Engineer: The target is the UPF0102 protein SAMN02745247_02071 from Butyrivibrio hungatei, possibly just one domain of it, and the binder is an antibody Fv.

Target: MSSKEIGKWYEIVAREYIKSNGGRILDANFRAKCGEIDIIAGDGEYLCFIEVKYRKDAKYGGPEAAVSLSKQKKICKTSLFYLLCHSLSEDIPIRYDVISISGEQDSVSIHWDKDSFDFI

Starting design: VH: QVKLVESGGGVVQPGRSLRLSCEASGFTLSNYLMHWVRQAPGKGLEWVAVIQDEFDFEYYADSVKGRFTISRDNSKNTVFMQMDSLRAEDTAVYYCHREGWGTRDYLDYWGQGTLVTVSS VL: DIQMTQSPSTLSASVGDRVTITCRASQSIYTALAWYQQKAGKAPKLLIYKASSLQSGVPSRFSGSGSETDFTLTISSLQPDDVATYYCQQNYNFPRTFGQGTKVEIK

Modelled complex:
Amino acid sequence: MSSKEIGKWYEIVAREYIKSNGGRILDANFRAKCGEIDIIAGDGEYLCFIEVKYRKDAKYGGPEAAVSLSKQKKICKTSLFYLLCHSLSEDIPIRYDVISISGEQDSVSIHWDKDSFDFI
Amino acid sequence: QVKLVESGGGVVQPGRSLRLSCEASGFTLSNYLMHWVRQAPGKGLEWVAVIQDEFDFEYYADSVKGRFTISRDNSKNTVFMQMDSLRAEDTAVYYCHREGWGTRDYLDYWGQGTLVTVSS
Amino acid sequence: DIQMTQSPSTLSASVGDRVTITCRASQSIYTALAWYQQKAGKAPKLLIYKASSLQSGVPSRFSGSGSETDFTLTISSLQPDDVATYYCQQNYNFPRTFGQGTKVEIK
Repeated sequence: MSSKEIGKWYEIVAREYIKSNGGRILDANFRAKCGEIDIIAGDGEYLCFIEVKYRKDAKYGGPEAAVSLSKQKKICKTSLFYLLCHSLSEDIPIRYDVISISGEQDSVSIHWDKDSFDFI
Repeated sequence: QVKLVESGGGVVQPGRSLRLSCEASGFTLSNYLMHWVRQAPGKGLEWVAVIQDEFDFEYYADSVKGRFTISRDNSKNTVFMQMDSLRAEDTAVYYCHREGWGTRDYLDYWGQGTLVTVSS
Repeated sequence: DIQMTQSPSTLSASVGDRVTITCRASQSIYTALAWYQQKAGKAPKLLIYKASSLQSGVPSRFSGSGSETDFTLTISSLQPDDVATYYCQQNYNFPRTFGQGTKVEIK
């Protein structure tokens, strides 16, 4: 697959994994000048801002790539902008998650690290 | 006490420019969505533009895109709208509006408006 | 753009009547809807936010309901002070958009 096709592929994999585990996709690839959020989803009572990580060469059962502190700050800032843009109230429980995808198209390992980092 | 005061309206010929100001007091401008909303004589409300400083965000109604520029000066706690290439259909009272935010008090504020008349 | 359609355009009723104004969005806005009251020569004033939450200082005869695409503003007992034009506004997406307005008059 081309790198463009790989990018589309793991985004689809993440969204389908969320849905199969009871999540609801609300938005994807939300972009602002302050940052980007890969997936915005509902999971139970939580509004989840989700970073998707992919490693082709990682072993099955997968390493989680740490989200850098700089990226965490950007995600948190962008999530506040999302709430503001859509007039969502601060009383909604918020969570920041990471989905790690590793392996090849036929043999992937997926890990949904719920509540991966706190608001910063 | 929150207060919004618009100024800079007047009578101009088509094709000319005006700059509107909205001076805010009683709150920090940068934390809020600040809008311009206009109302032609005898007509309804029309949303025009928004600025949000913290997220470096601006957005414009299609009817004004490319002609109007929203900006702010945090040291003066003031929002501006530069209106270029004015047309007769831009004739309206222009309101400065702070969109409400929060869960307990959805504090929404409007100025009294400034009249812009574009006529030959 | 999300289009907001209000009905009726003009409403005439007697003091004490229950009046209902409807607002329909061209797509789901969930509950991101505000109702504004505007009296002649004045700036708009917020009545209802988040479709059903009453703004502080607004009389309890005003109420809002609805979600997704269909919304209602209700005045349970119309008073002379309620003569105004009423606007809905969606604030889910940009551009923010208003309904065309409903002028409420007393017979």

How does the antibody sit?

Analyst: The structures and every change in binding are computational predictions, unconfirmed by measurement. Numbering is sequential along each chain; H: and L: mark the heavy and light chains, and target residues have no prefix.

The heavy chain covers a largely hydrophobic helix face. H:F55 lies against K77, L80, F81 and L84, H:F57 against F81, and H:L33 and H:Q52 against L84. H:W101 reaches L83, L84 and E90, while H:D56 meets the loop residue K33.

CDR-L3 holds the end of the helix and the following loop. L:F94 touches C85, and hydrogen bonds link L:R96 to the C85 backbone, L:N93 and the L:Y92 backbone to H86, and the L:N91 backbone to S87.

Engineer: What does H:L33→V do in CDR-H1?

Analyst: The mutant is far less likely to bind, by the model. Leucine rests against L84, whereas valine yields no reliable pose. The shorter, beta-branched side chain may fail to reach its hydrophobic partner.

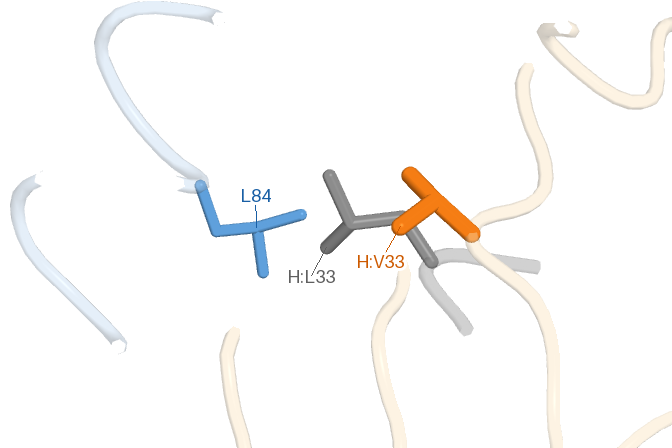
H:L33→V beside target L84, with the old side chain gray, the new one orange and the target blue. In every panel, a dashed line is a polar contact in that particular model; the text counts only contacts that most of the models share.

Engineer: And L:N91→Y in CDR-L3?

Analyst: It ranks far lower, so the start remains the working design. Asparagine's backbone bonds to S87, but with tyrosine the complex cannot be placed with confidence. A bulky ring may not fit so close to the target loop.

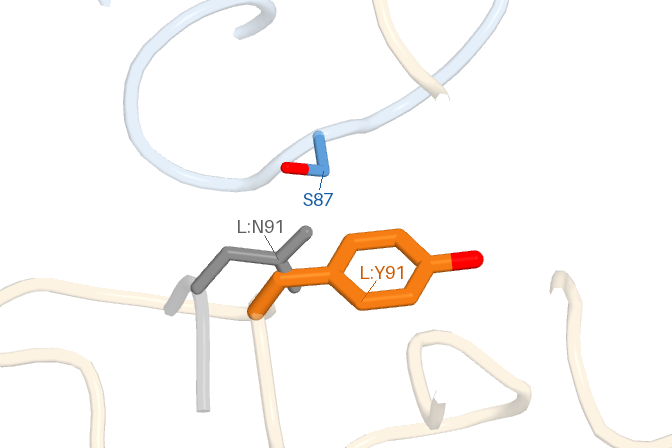
L:N91→Y beside target S87.

Engineer: What about H:E99→Q/H:W101→Y/H:L107→F/L:I29→V?

Analyst: This set is predicted to stabilize the complex and becomes the working design. In CDR-H3, H:E99 only grazes L84 and S87, while the neutral glutamine hydrogen-bonds to S87. H:Y101 gives up tryptophan's contacts with L83, L84 and E90 and settles against S87.

Positions H:107 and L:29 make no lasting target contact before or after, though L:Y30 now touches L26 on a target strand. A better fit around S87 is a plausible explanation, but no single replacement can take the credit.

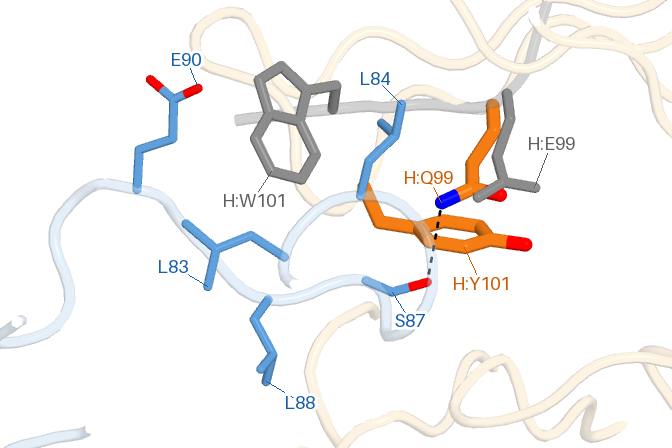
H:W101→Y and H:E99→Q with target L83, L84, S87, L88 and E90.

Engineer: How does L:N93→W fare?

Analyst: Its rank is essentially unchanged, and it is not kept. In the working design this CDR-L3 asparagine only brushes H86, whereas tryptophan spreads over F30, C85 and H86. The extra contact brings no predicted benefit.

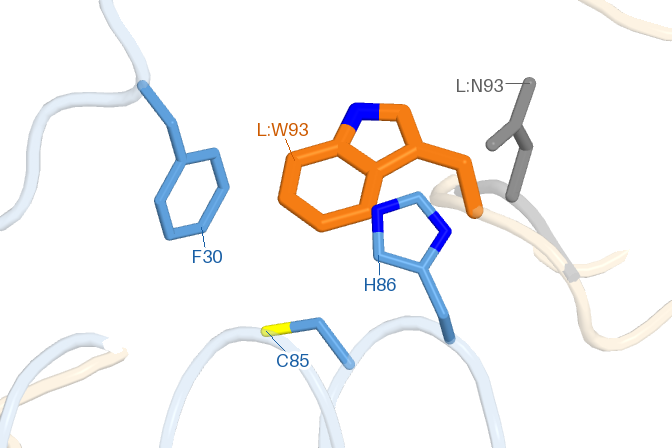
L:N93→W with target F30, C85 and H86.

Engineer: Take H:G102→I in CDR-H3.

Analyst: Binding is about equally likely, by the model, so glycine stays. It has no persistent target contact, while isoleucine meets S87 and S89, and H:T103 reaches E90. However, H:Y101 leaves S87, so the gains and the loss may cancel.

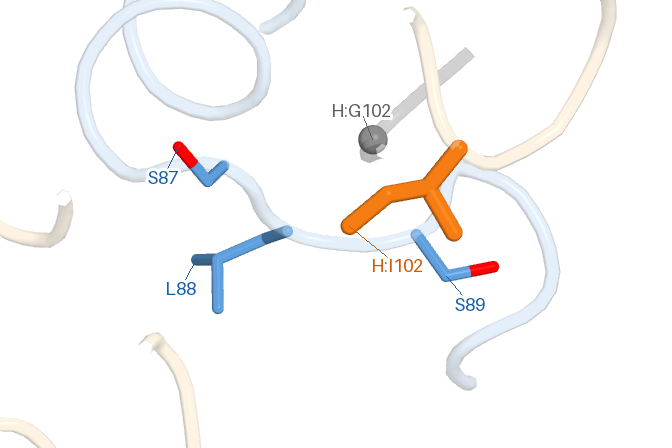
H:G102→I with target S87, L88 and S89.

Engineer: What happens with L:R96→L?

Analyst: The replacement is predicted to destabilize the complex severely and is dropped. This CDR-L3 arginine hydrogen-bonds to the C85 backbone and to S87; leucine gives no dependable pose. Backbone carbonyls at a helix end often lack partners, which probably suits a long, positive hydrogen-bond donor. Leucine's side chain cannot fill that role.

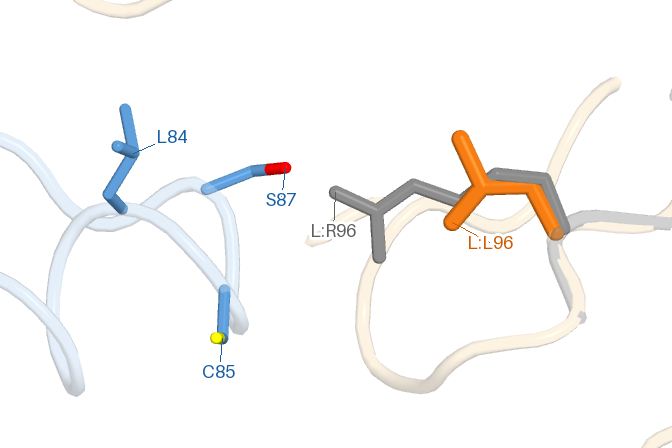
L:R96→L, with the mutant laid onto the earlier pose, near target L84, C85 and S87.

Engineer: And H:Q52→N/H:F57→L/H:Y101→W/L:N91→S?

Analyst: That mutant ranks far below the working design, which stands. Beforehand, H:Q52 touches L84, H:F57 touches F81 and H:Y101 touches S87, while L:N91 both nestles against S87 and bonds to it through backbone and side chain. Afterwards no convincing pose emerges. Shrinking side chains in CDR-H2 and CDR-L3 may loosen both ends of the interface, but the effects cannot be separated.

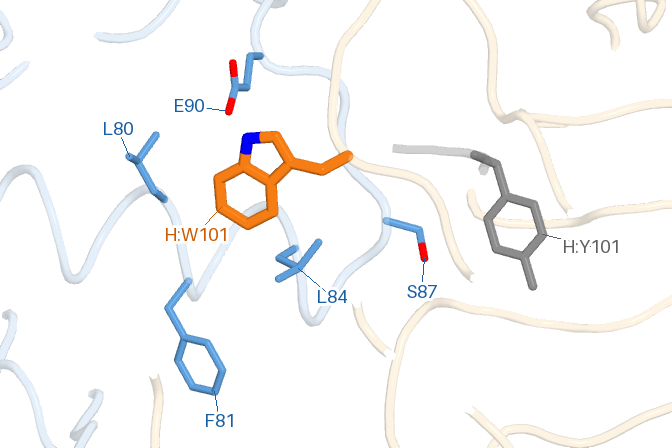
H:Y101→W, with the mutant laid onto the earlier pose, near target L80, F81, L84, S87 and E90.

Engineer: What does H:F55→V do in CDR-H2?

Analyst: By the model, it makes binding much less likely, so phenylalanine stays. The ring spans C34, K77, L80, F81 and L84, whereas valine keeps only C34 and F81. H:Q52 also loses L84, and L:Y30 loses L26. Being hydrophobic seems insufficient here without the breadth to bridge successive helix turns.

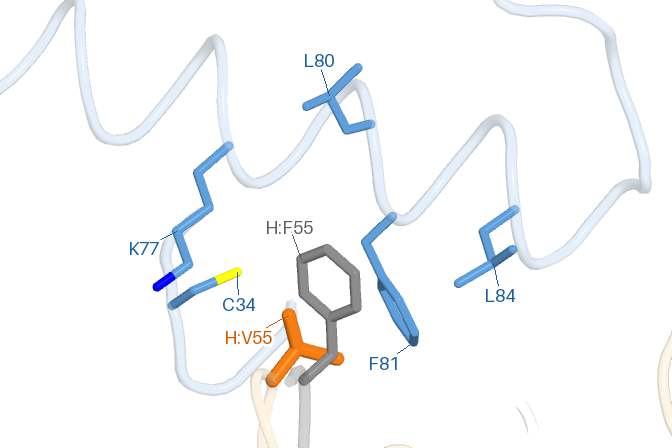
H:F55→V with target C34, K77, L80, F81 and L84.

Engineer: How about nearby H:F57→M?

Analyst: Strong destabilization is predicted, and it is set aside. Methionine still touches F81, as phenylalanine does. Elsewhere, H:Y106 gains a hydrogen bond to the S87 backbone and H:Y101 loses its S87 contact. These changes hardly explain so large a drop, though a flat ring may fit F81 better than a flexible chain.

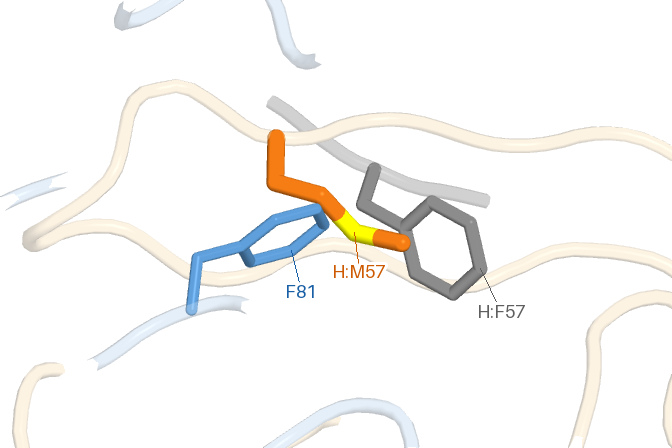
H:F57→M beside target F81.

Engineer: What comes of H:N31→K in CDR-H1?

Analyst: It ranks higher and joins the working design. Asparagine has no sustained contact with the target, and lysine merely skims L84. No salt bridge appears, so the contacts leave this gain unexplained.

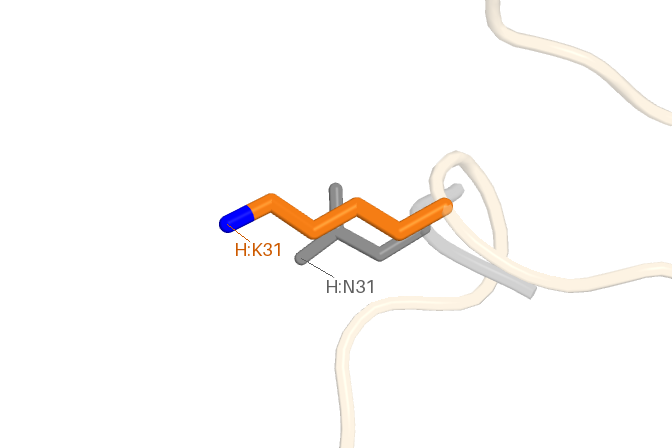
H:N31→K, with no target residue close enough to be drawn.

Engineer: Consider H:F57→S/H:R104→K/L:A32→L/L:Y92→E.

Analyst: Together they are predicted to destabilize the complex and are not adopted. The pose shifts. L:E92 loses tyrosine's backbone bond and packing with H86 and lands against D27, bringing negative charges together. L:L32 presses on D27 and H86, where alanine only grazes H86. H:S57 still meets F81, while H:K104 loses arginine's faint contact with E90.

Elsewhere, H:L33 gains F81 and C85, and the H:E58 backbone bonds to K33, but the H:D56 salt bridge with K33 and the H:Q99 bond to S87 disappear. Charge repulsion may contribute, although no replacement is isolated.

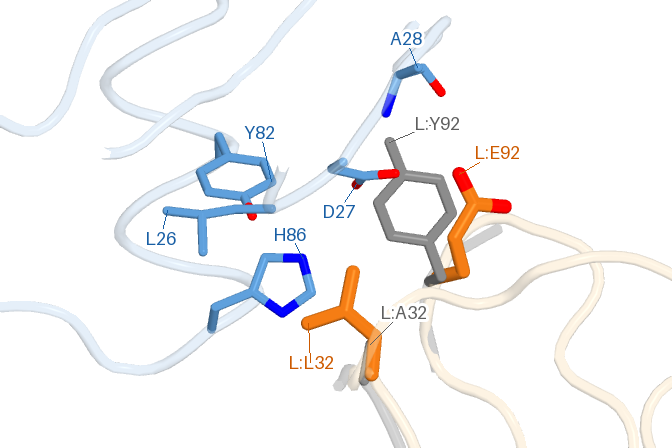
L:Y92→E and L:A32→L, with the old binder laid onto the new pose, near target L26, D27, A28, Y82 and H86.

Engineer: And L:Y92→W alone?

Analyst: This mutant is more likely to bind, by the model, and becomes the working design. Tryptophan keeps the backbone hydrogen bond and packing with H86 and extends to L88. The larger ring probably helps by covering that hydrophobic loop residue while preserving the existing hold.

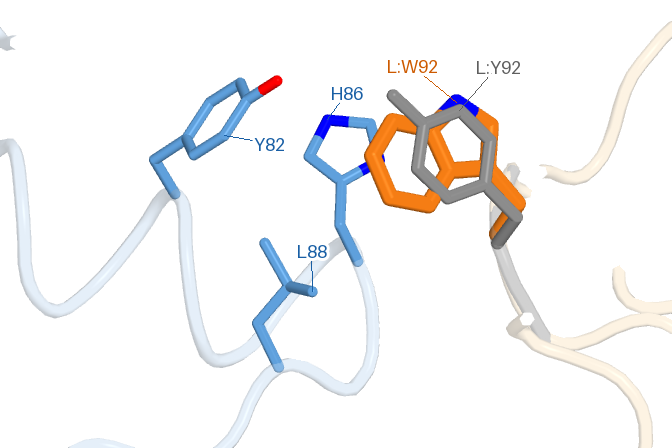
L:Y92→W with target Y82, H86 and L88.

Engineer: What about H:L33→F?

Analyst: It ranks lower, so leucine stays. Phenylalanine adds F81 and C85 to the L84 contact, but H:Q52 loses L84. The ring may crowd its neighbor. Since valine also fares poorly, this spot seems to need a closely matched size and shape.

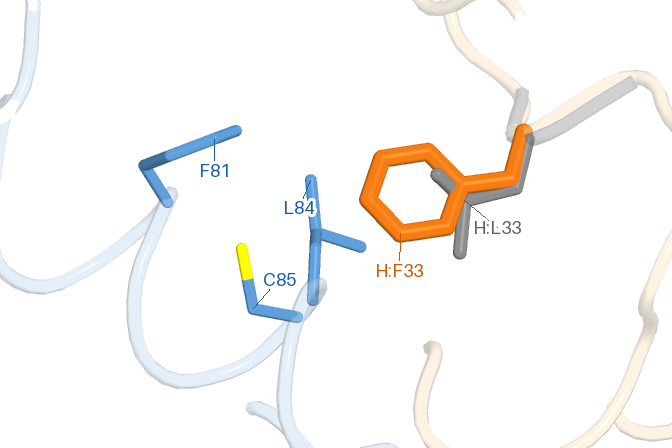
H:L33→F with target F81, L84 and C85.

Engineer: How does H:L33→I/H:R104→A/L:Y30→N/L:N91→T compare?

Analyst: It is predicted to destabilize the complex greatly, and the working design holds. The pose moves, and L:T91 only brushes C85 and H86, losing asparagine's whole hold on S87. L:N30 trades tyrosine's contact with L26 for a hydrogen bond to D27. H:I33 still meets L84, position H:104 has no consistent contact either way, and H:F55 loses C34. Letting go of S87 is a plausible cause, but the replacements are confounded.

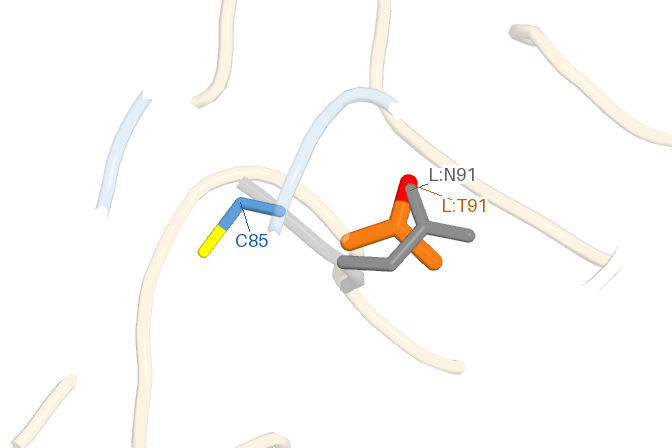
L:N91→T, with the old binder laid onto the new pose, near target C85.

Engineer: And L:N91→G?

Analyst: Binding becomes less likely, by the model, so asparagine remains. Glycine preserves the backbone bond to S87 but loses the side-chain bond and packing. That suggests the amide itself contributes, and the tyrosine result suggests that bulk is no substitute.

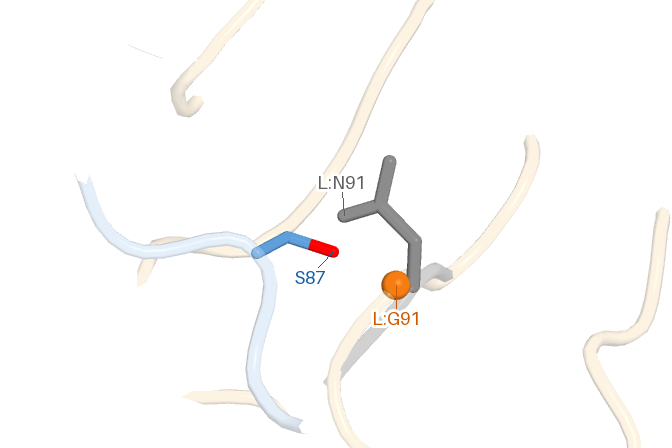
L:N91→G beside target S87.

Engineer: Which design comes out best overall?

Analyst: The one carrying H:N31→K/H:E99→Q/H:W101→Y/H:L107→F/L:I29→V/L:Y92→W. It ranks far higher than the start, with a confidently predicted interface.

Final design: VH: QVKLVESGGGVVQPGRSLRLSCEASGFTLSKYLMHWVRQAPGKGLEWVAVIQDEFDFEYYADSVKGRFTISRDNSKNTVFMQMDSLRAEDTAVYYCHRQGYGTRDYFDYWGQGTLVTVSS VL: DIQMTQSPSTLSASVGDRVTITCRASQSVYTALAWYQQKAGKAPKLLIYKASSLQSGVPSRFSGSGSETDFTLTISSLQPDDVATYYCQQNWNFPRTFGQGTKVEIK

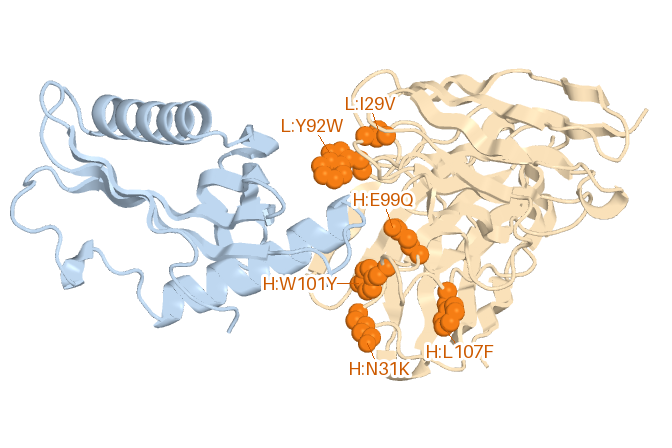
The whole final complex, with the target pale blue, the binder pale orange and side chains that differ from the start as orange spheres.

Engineer: So what does this target want from a binder?

Analyst: The predictions favor close hydrophobic cover of the helix face: a broad aromatic ring at H:55, phenylalanine at H:57 against F81, and leucine at H:33 sharing L84 with H:Q52. Alongside, H:D56 pairs with K33, L:F94 covers C85 and L:Y30 touches L26.

At the helix end, they favor polar partners: arginine at L:96 for the C85 backbone and S87, and asparagine at L:91 for S87. Tryptophan at L:92 suits H86 and L88. Glutamine at H:99 also bonds to S87, though its benefit is not isolated, and lysine at H:31 is favored for no evident reason.

They argue against trimming the CDR-H2 rings, resizing H:L33 or L:N91, removing the L:R96 donor and, more tentatively, placing an acid near D27. Added contact alone, as at L:93 or H:102, does not improve predicted binding.